# Mutating an antibody against a Pseudomonas Arm DNA-binding domain-containing protein

Target sequence: MIDKMPTGVEMNGKQLRIWFIFNGQRCREPLEGISKVNKAAIAYADNKRRTILTEIKEGRFDYAAHFPKSPRAACSQALAALR

Starting antibody Fv, with heavy (VH) and light (VL) chains each numbered sequentially: VH: EVQLVESGGGLIQPGGSLRLSCAASGLTLSSSPMSWVRQAPGKGLEWVSVIFDPDFTLYADSVKGRFTISRDNSKNTLYLQMNSLRAEDTAVYYCARGPDEKNSWGQGTLVTVSS VL: DIQMTQSPSSLSASVGDRVTITCQASQDVGNELNWYQQKPGKAPKLLIYDATKLHTGVPSRFSGSGSGTDFTFTISSLQPEDIATYYCQQTDSLPYTFGQGTRLEIK

The two are predicted to dock like this:
């Protein structure tokens, strides 16, 4: 039984996704490789989000490395290049 | 057809190392969590390790610090690096997809750790 | 870790008998429970997932029920080819623990 979602981990229909702030924008990304949403999958999502937040803080977050199939990965890279 | 084929088992002395491989066909390893499960001769199933793509791994306490699970997505191959092997690590080692409704298992590879 | 306790540890039954195996989890696992069949010298095979759902190609004489902490696996009419060891596994929380197994024999 799933009691409570960690901060930034959410359901989008039957799919697990995470949200985080990057370059002033709220990003929402579904997690690949998750066929069932259970406590193990939620622990994985929480860990992945925490890793991303650390990488953003350290200035080394690579959006496309974490989310290679996301349409937002190309957009985020273009915005970063304009800076 | 989905196939998981383990290799790399054998006879090794205590303290030795082995690397197990699990080659996958008919599935993409990155599409689901992957596990190693072992079974000592005449005994039950024991979960050993799991990897979620890309960086989340967890280990049974009995192997933590000695075993490392990894995955090479370009070769569609799962690995288990086993160091500091002990007699109690003697088992058939299976790689398994999931667990979920698409669960599948390899045939297993035997690791024997004996003086 | 969530402990999974199967009962009985071994069982003898005649062809045609109804066979029941139980599995108890030390914590509530919802419906996250699988049942596996392992024949001698073979890898385990998934029979039931999510406590009650029959895996593709599995004969309908196999069934599962329960939720939370108490689960039941049933063979409605035992066949000679059902000689195997049966395992439950909780799939809710890491580590994905198995029961000790139930060895099923034909009288």
């Amino acid at each position: 039984m799933i009691d409570k979602m960690p901060t930034g981990v959410e359901m989008n229909g039957k799919q697990l996704r995470i949200w985080f702030i990057f370059n002033g924008q709220r990003c929402r990304e579904p997690l690949e490789g998750i066929s069932k949403v259970n406590k193990a999958a939620i622990a994985y999502a929480d860990n992945k989000r925490r890793t991303i937040l650390t990488e953003i803080k350290e200035g080394r977050f690579d959006y496309a490395a974490h989310f290679p199939k996301s349409p937002r990965a190309a957009c985020s890279q273009a915005l970063a290049a304009l800076r | 057809e989905v196939q998981l084929v383990e290799s790399g088992g054998g006879l090794i002395q205590p303290g030795g190392s082995l690397r197990l491989s699990c080659a996958a066909s008919g599935l993409t390893l990155s599409s689901s969590p992957m596990s190693w499960v072992r079974q000592a001769p005449g005994k039950g199933l024991e979960w050993v390790s799991v990897i979620f793509d890309p960086d989340f791994t967890l280990y049974a306490d009995s192997v933590k610090g000695r075993f490392t699970i990894s995955r090479d997505n370009s070769k569609n191959t799962l690995y288990l690096q086993m160091n500091s092997l002990r007699a109690e690590d003697t088992a058939v080692y299976y790689c398994a997809r999931g667990p979920d409704e698409k669960n599948s298992w390899g045939q297993g590879t035997l690791v024997t750790v004996s003086s | 870790d969530i402990q999974m306790t199967q009962s009985p540890s071994s069982l003898s039954a005649s062809v045609g008998d109804r066979v029941t195996i139980t599995c108890q989890a030390s914590q509530d696992v919802g419906n996250e429970l699988n049942w596996y069949q392992q024949k001698p010298g073979k890898a385990p095979k998934l029979l039931i997932y999510d406590a009650t759902k029959l895996h593709t190609g599995v004969p309908s004489r196999f069934s599962g029920s329960g939720s939370g902490t108490d689960f039941t696996f049933t063979i409605s009419s035992l066949q000679p080819e059902d000689i195997a060891t049966y395992y439950c596994q909780q799939t809710d929380s890491l580590p994905y623990t198995f029961g000790q197994g139930t060895r099923l024999e034909i009288k």

Every structure and every effect on binding described here is a computed prediction, not a measurement.

## 1. Light chain, position 91

Is the candidate with light threonine 91 to aspartate predicted to be the better binder?

Prediction: Yes, far better than the starting design, and it becomes the incumbent. This CDR-L3 position keeps its backbone hydrogen bond to target Asn38, and the carboxylate adds a salt bridge to Lys36 in the same target loop. Heavy Asp55 also meets target Thr51, while heavy Phe52 leaves target Ala40. The charges are complementary, but that alone does not establish the cause of the gain.

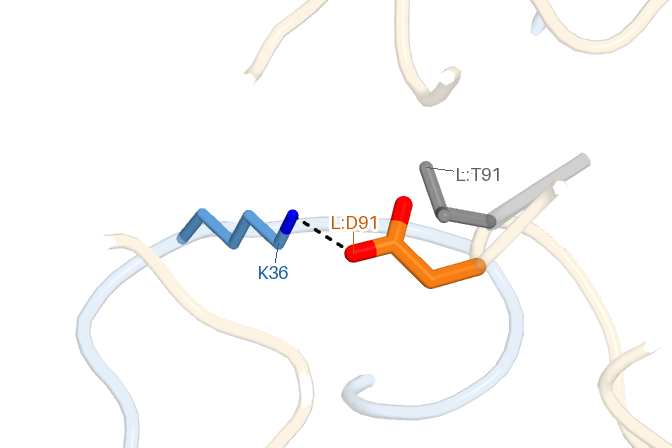
Light threonine 91 to aspartate beside target Lys36, with the old side chain gray, the new one orange and target residues blue. Dashes in these pictures mark polar contacts in a single prediction; the discussion ignores those that don't recur across predictions.

## 2. Heavy 52 and light 93

How do heavy phenylalanine 52 to tyrosine and light serine 93 to aspartate affect the modelled bound state?

Prediction: It is destabilised, so the incumbent stays. In CDR-H2, Tyr52 keeps target Tyr44 but exchanges Ile34 for Ala40 and Ala41. In CDR-L3, Asp93 rests against target Lys39, which serine only grazes. Heavy Glu101 loses its hydrogen bond to target Ser35, and heavy Asp55 leaves target Thr51 and Glu55. This candidate cannot separate the two mutations.

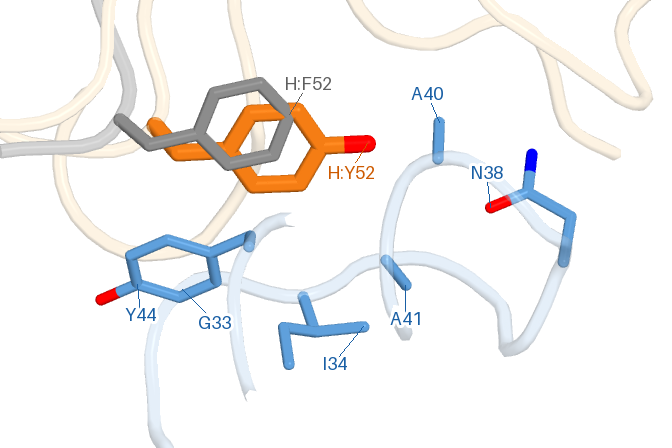
Heavy phenylalanine 52 to tyrosine with target Ile34, Ala40, Ala41 and Tyr44.

## 3. Heavy chain, position 56

Would you rate heavy phenylalanine 56 to tryptophan as positive, negative or null for predicted affinity?

Prediction: Strongly negative, most likely. Either ring at this CDR-H2 position lies against Ala43, Tyr44 and Asn47 on a target helix. However, heavy Asp55 loses target Thr51 and heavy Glu101 loses its bond to target Ser35. The bulkier indole may displace other parts of the interface.

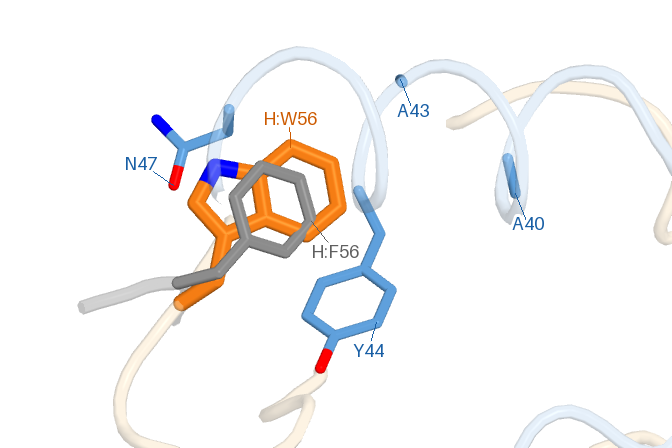
Heavy phenylalanine 56 to tryptophan with target Ala43, Tyr44 and Asn47.

## 4. Heavy chain, position 100

Is heavy aspartate 100 to proline expected to give a better binder?

Prediction: No, a far worse one. Asp100 in CDR-H3 only brushes target Ser35, and proline makes no lasting contact. Light Asp92 also loses a hydrogen bond to the backbone of target Lys39. Proline removes a charge and restricts the backbone, so the cost may lie in loop shape.

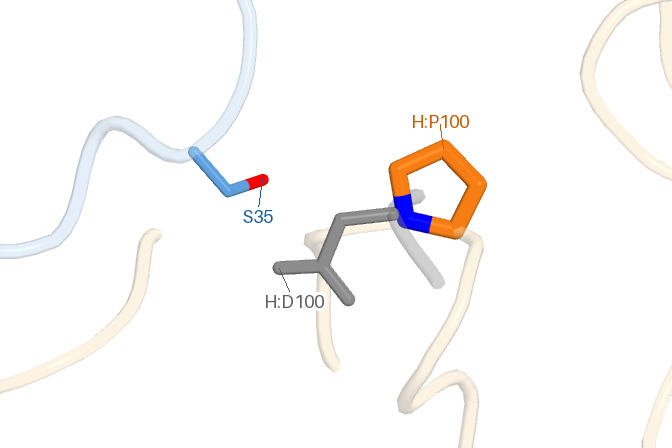
Heavy aspartate 100 to proline near target Ser35.

## 5. Light chain, position 32

What does light glutamate 32 to phenylalanine do to the modelled bound state?

Prediction: It is stabilised, and this candidate becomes the incumbent. The CDR-L1 side chain still sits against target Lys36 and Asn38, but gives up its salt bridge to Lys36. Light Asp50 and Asp91 already pair with that lysine, so a broad ring against its hydrocarbon stem may be worth more than another acid.

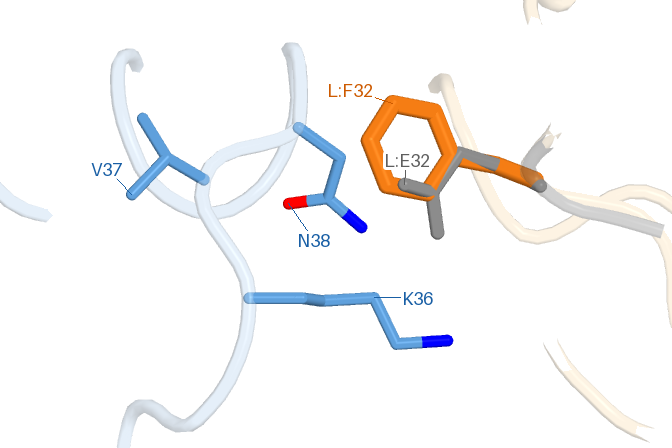
Light glutamate 32 to phenylalanine with target Lys36, Val37 and Asn38.

## 6. Heavy chain, position 56

Is heavy phenylalanine 56 to valine positive, negative or null for predicted affinity?

Prediction: Negative, most likely. Valine keeps target Tyr44 and Asn47 and reaches Lys48, but loses Ala43. Heavy Asp55 gains a salt bridge to target Lys48 and a hydrogen bond and packing with His66, which evidently do not compensate. With tryptophan also worse, phenylalanine seems the best size for this helix face.

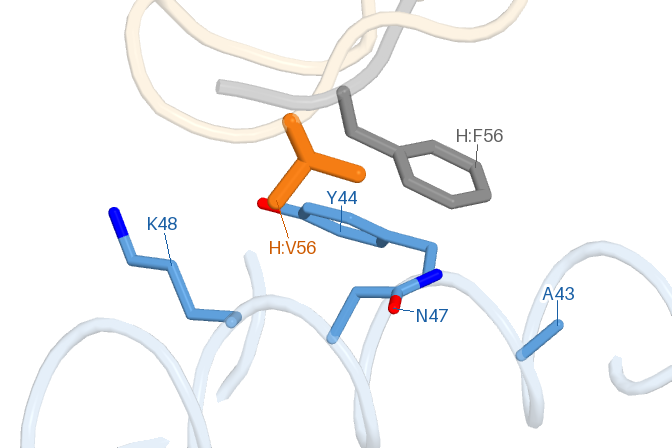
Heavy phenylalanine 56 to valine with target Ala43, Tyr44, Asn47 and Lys48.

## 7. Light chain, position 92

Is the candidate with light aspartate 92 to asparagine predicted to beat the incumbent?

Prediction: No, it is far worse. This CDR-L3 residue keeps its hydrogen bonds to the backbone of target Lys39 and Ala40, but the neutral amide cannot form the salt bridge to Lys39. Heavy Asp53 also loses its bridge to target Lys48 and holds Tyr44 only through a backbone hydrogen bond. The charge at light 92 may help position both chains.

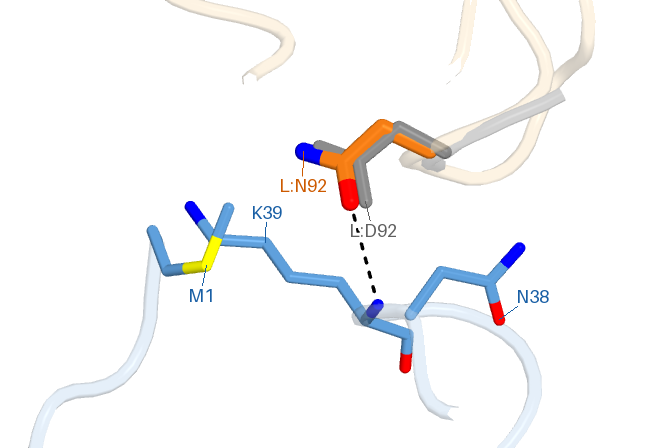
Light aspartate 92 to asparagine with target Asn38 and Lys39.

## 8. Heavy 53 and light 92

How would you characterise the modelled bound state after heavy aspartate 53 to leucine and light aspartate 92 to histidine?

Prediction: It is destabilised. Leu53 in CDR-H2 gives up the salt bridge to target Lys48 and retains only a backbone hydrogen bond to Tyr44. His92 loses the bridge to target Lys39 and the backbone bond to Ala40. Heavy Phe52 gains packing on target Ala40 and Ala41, but removing both acids probably outweighs it. Their separate costs are unknown.

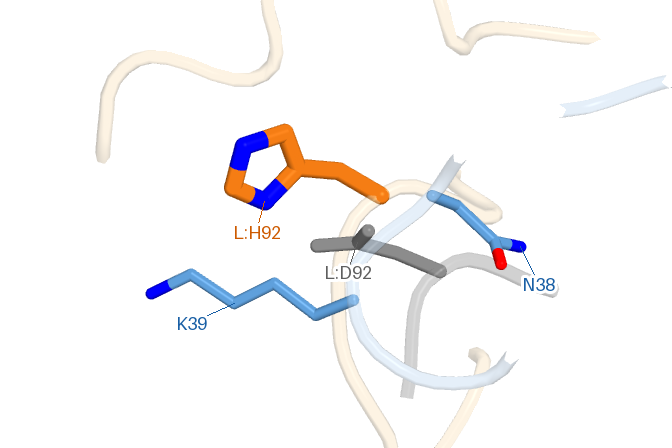
Light aspartate 92 to histidine with target Asn38 and Lys39.

## 9. Heavy 100 and light 94

How would you rate heavy aspartate 100 to leucine with light leucine 94 to glycine for predicted affinity?

Prediction: Negative, most likely. Leu100 skims target Ser35 just as aspartate does. Gly94 in CDR-L3 gives up most of leucine's contact with target Ala40, while light Ser93 settles against target Lys39. Uncovering the small, nonpolar alanine is a plausible cost, though either mutation could be responsible.

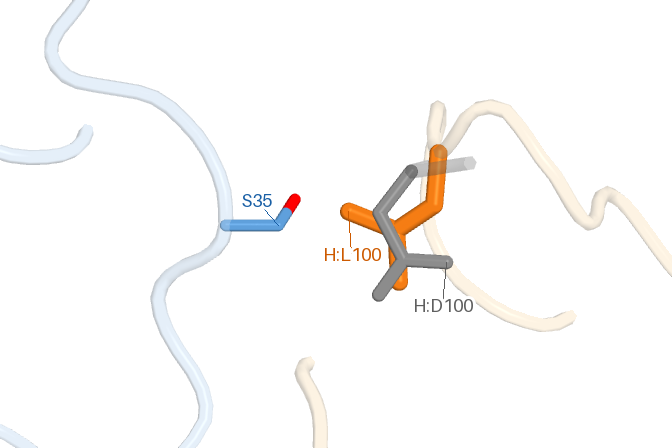
Heavy aspartate 100 to leucine near target Ser35.

## 10. Heavy chain, position 52

Is heavy phenylalanine 52 to tyrosine, on its own, predicted to bind better?

Prediction: No, worse. Both rings lie against target Ile34 and Tyr44, and heavy Asp100 even gains a hydrogen bond to target Ser35. The contacts do not explain the loss, although a hydroxyl may be poorly accommodated in this largely nonpolar patch.

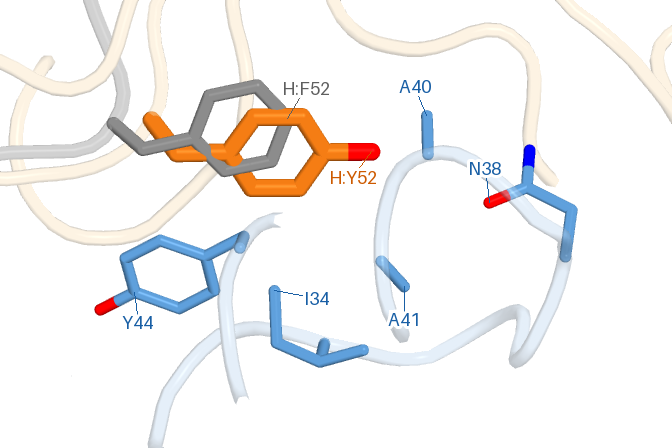
Heavy phenylalanine 52 to tyrosine with target Ile34, Ala40 and Tyr44.

## 11. Light chain, position 91

How does light aspartate 91 to serine affect the modelled bound state?

Prediction: It is essentially unaltered, and Asp91 stays. Serine keeps the backbone hydrogen bond to target Asn38 without bridging to Lys36. That bridge therefore seems dispensable, at least with light Phe32 present. The first candidate's gain may owe something to removing threonine's branched side chain.

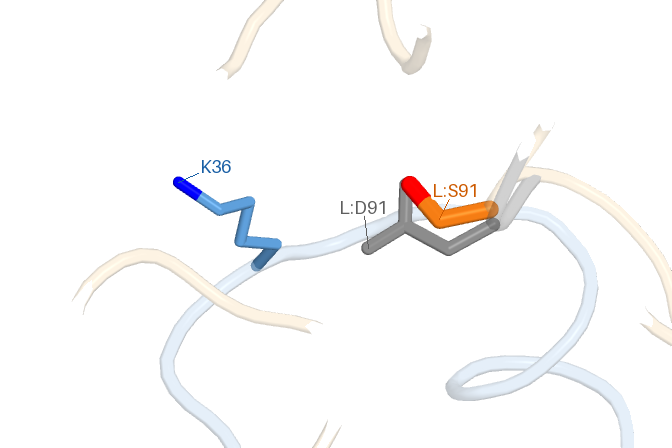
Light aspartate 91 to serine beside target Lys36.

## 12. Heavy chain, positions 32 and 56

Are heavy serine 32 to glutamate and heavy phenylalanine 56 to isoleucine together positive, negative or null for predicted affinity?

Prediction: Strongly negative, most likely. Glu32 in CDR-H1 loses serine's faint contact with target Gly33. Ile56, like valine, trades target Ala43 for Lys48. Heavy Asp53 stops packing against target Tyr44, and the hydrogen bond to target Ser35 passes from heavy Glu101 to Asp100. The result fits a preference for Phe56, but Glu32 may contribute.

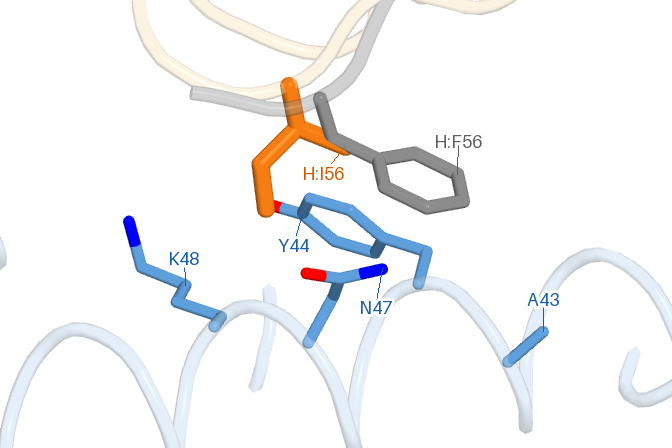
Heavy phenylalanine 56 to isoleucine with target Ala43, Tyr44, Asn47 and Lys48.

## 13. Heavy 53 and light 32

Is the candidate with heavy aspartate 53 to glutamate and light phenylalanine 32 to isoleucine predicted to be the better binder?

Prediction: No, it is worse. Glu53 keeps the charge yet loses the bridge to target Lys48, leaving only a backbone hydrogen bond to Tyr44, so length may matter. Ile32 still touches target Lys36 and Asn38. The heavy chain gains packing around target Ala40, while light Asp92 loosens its hold on target Lys39. Neither mutation can be singled out.

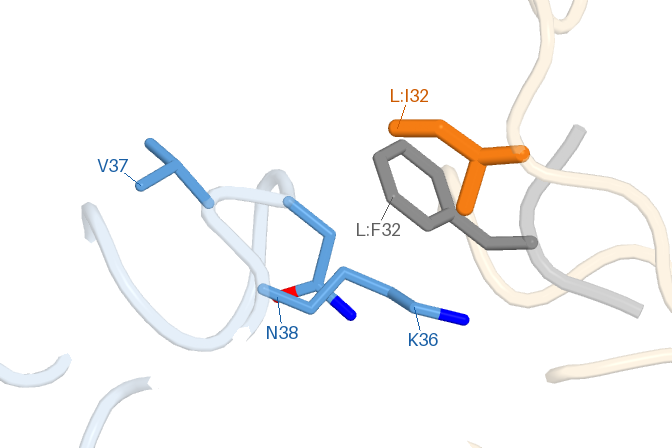
Light phenylalanine 32 to isoleucine with target Lys36, Val37 and Asn38.

## 14. Heavy 55 and light 31

What is the impact of heavy aspartate 55 to asparagine and light asparagine 31 to glutamate on the modelled bound state?

Prediction: It is stabilised, and both mutations enter the incumbent. Asn55 in CDR-H2 stays against target Thr51 while removing a negative charge close to target Glu55. Light position 31 in CDR-L1 makes no lasting contact with either side chain. Relief of repulsion is a plausible reason, but a longer-range effect of Glu31 cannot be excluded.

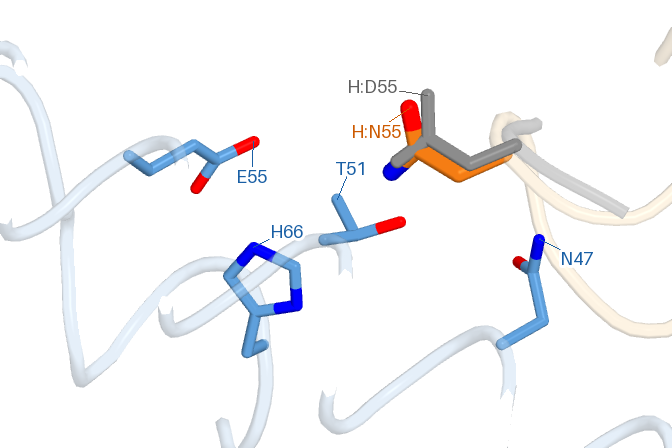
Heavy aspartate 55 to asparagine with target Asn47, Thr51, Glu55 and His66.

## 15. Heavy chain, position 33

Would you rate heavy proline 33 to phenylalanine as positive, negative or null for predicted affinity?

Prediction: Negative, most likely. Proline in CDR-H1 only grazes target Gly33 and Ile34, whereas the ring presses against both and reaches Tyr44. Heavy Phe52 loses target Ile34, however, suggesting that the two rings compete for one surface.

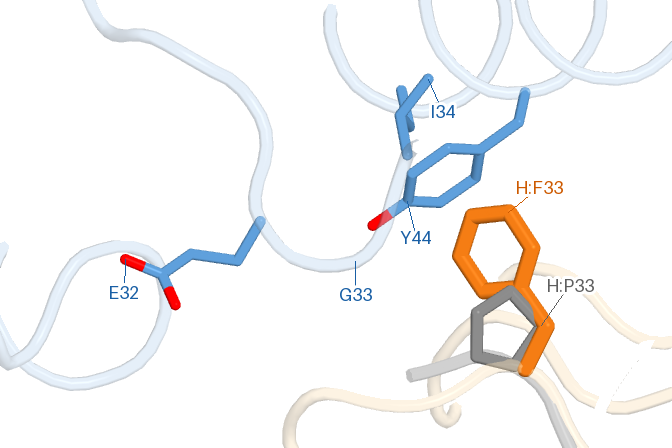
Heavy proline 33 to phenylalanine with target Gly33, Ile34 and Tyr44.

## 16. Light chain, position 32

Is light phenylalanine 32 to isoleucine alone expected to improve binding?

Prediction: No, it is worse. Isoleucine keeps target Asn38 but here loses Lys36. Since glutamate also fares worse than phenylalanine, this loop seems to favour a broad, flat ring, which hydrophobicity alone does not replace.

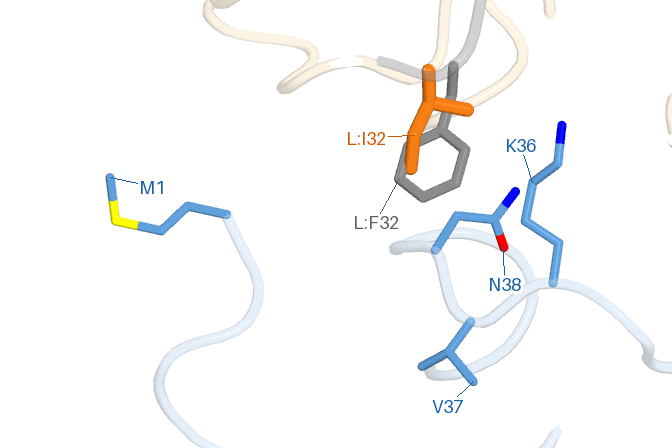
Light phenylalanine 32 to isoleucine with target Lys36, Val37 and Asn38.

## 17. Light chain, position 93

How does light serine 93 to aspartate alone affect the modelled bound state?

Prediction: It is about the same, and Ser93 stays. Aspartate makes fuller contact with target Lys39 but forms no salt bridge, perhaps because light Asp92 already supplies one. Together with candidate 10, this points to heavy Tyr52 as the likelier liability in candidate 2.

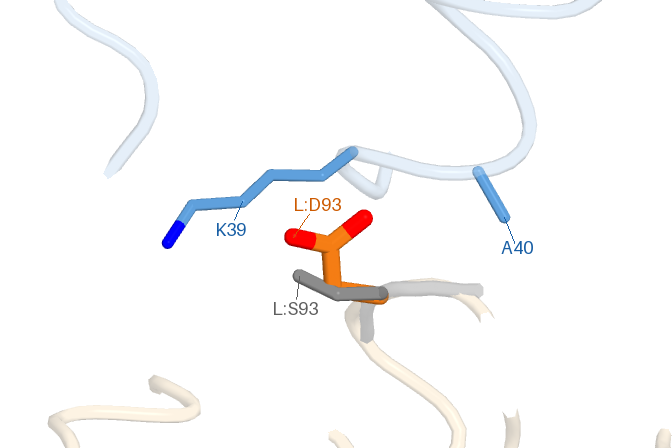
Light serine 93 to aspartate with target Lys39 and Ala40.

## 18. Light chain, position 29

Is light valine 29 to isoleucine positive, negative or null for predicted affinity?

Prediction: Null, most likely, and Val29 stays. Neither side chain at this CDR-L1 position makes lasting contact with the target, so an extra methylene probably has little to act on.

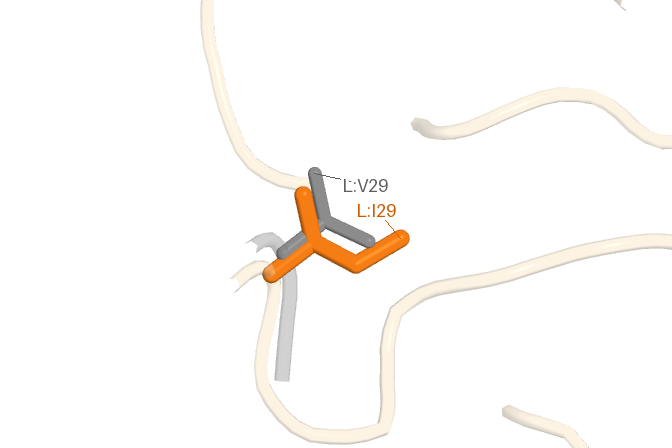
Light valine 29 to isoleucine, with no target residue near enough to be drawn.

## The best design and what the target wants

The best design is candidate 14, carrying light threonine 91 to aspartate, light glutamate 32 to phenylalanine, light asparagine 31 to glutamate and heavy aspartate 55 to asparagine. It is predicted to bind far better than the starting design, with a confidently modelled interface.

Final sequence: VH: EVQLVESGGGLIQPGGSLRLSCAASGLTLSSSPMSWVRQAPGKGLEWVSVIFDPNFTLYADSVKGRFTISRDNSKNTLYLQMNSLRAEDTAVYYCARGPDEKNSWGQGTLVTVSS VL: DIQMTQSPSSLSASVGDRVTITCQASQDVGEFLNWYQQKPGKAPKLLIYDATKLHTGVPSRFSGSGSGTDFTFTISSLQPEDIATYYCQQDDSLPYTFGQGTRLEIK

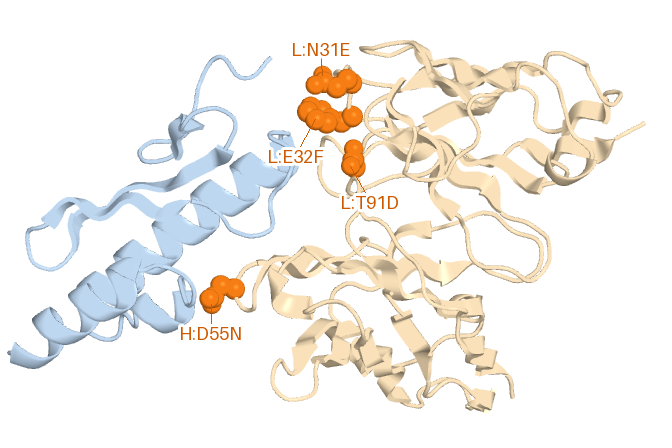
The whole final complex, with the target pale blue, the binder pale orange and side chains that differ from the start as orange spheres.

On the heavy chain, the predictions favour phenylalanine at 52 against target Ile34 and Tyr44, and at 56 against target Ala43, Tyr44 and Asn47. Aspartate suits heavy 53, where it engages target Tyr44 and Lys48. Neutral asparagine appears to suit heavy 55 near target Glu55, though it is tested only alongside light Glu31. Heavy Glu101 supplies a hydrogen bond to target Ser35.

On the light chain, they favour aspartate at 92 for target Lys39 and phenylalanine at 32 across target Lys36 and Asn38. Aspartate or serine serves at 91, whose backbone bonds to target Asn38. Light Asp50 pairs with target Lys36, while light Leu94 and Tyr96 cover target Ala40.

The predictions argue against neutralising light 92, isoleucine at light 32, a larger or smaller side chain at heavy 56, tyrosine at heavy 52, phenylalanine at heavy 33 and proline at heavy 100. Added contacts are not expected to help when they displace existing ones.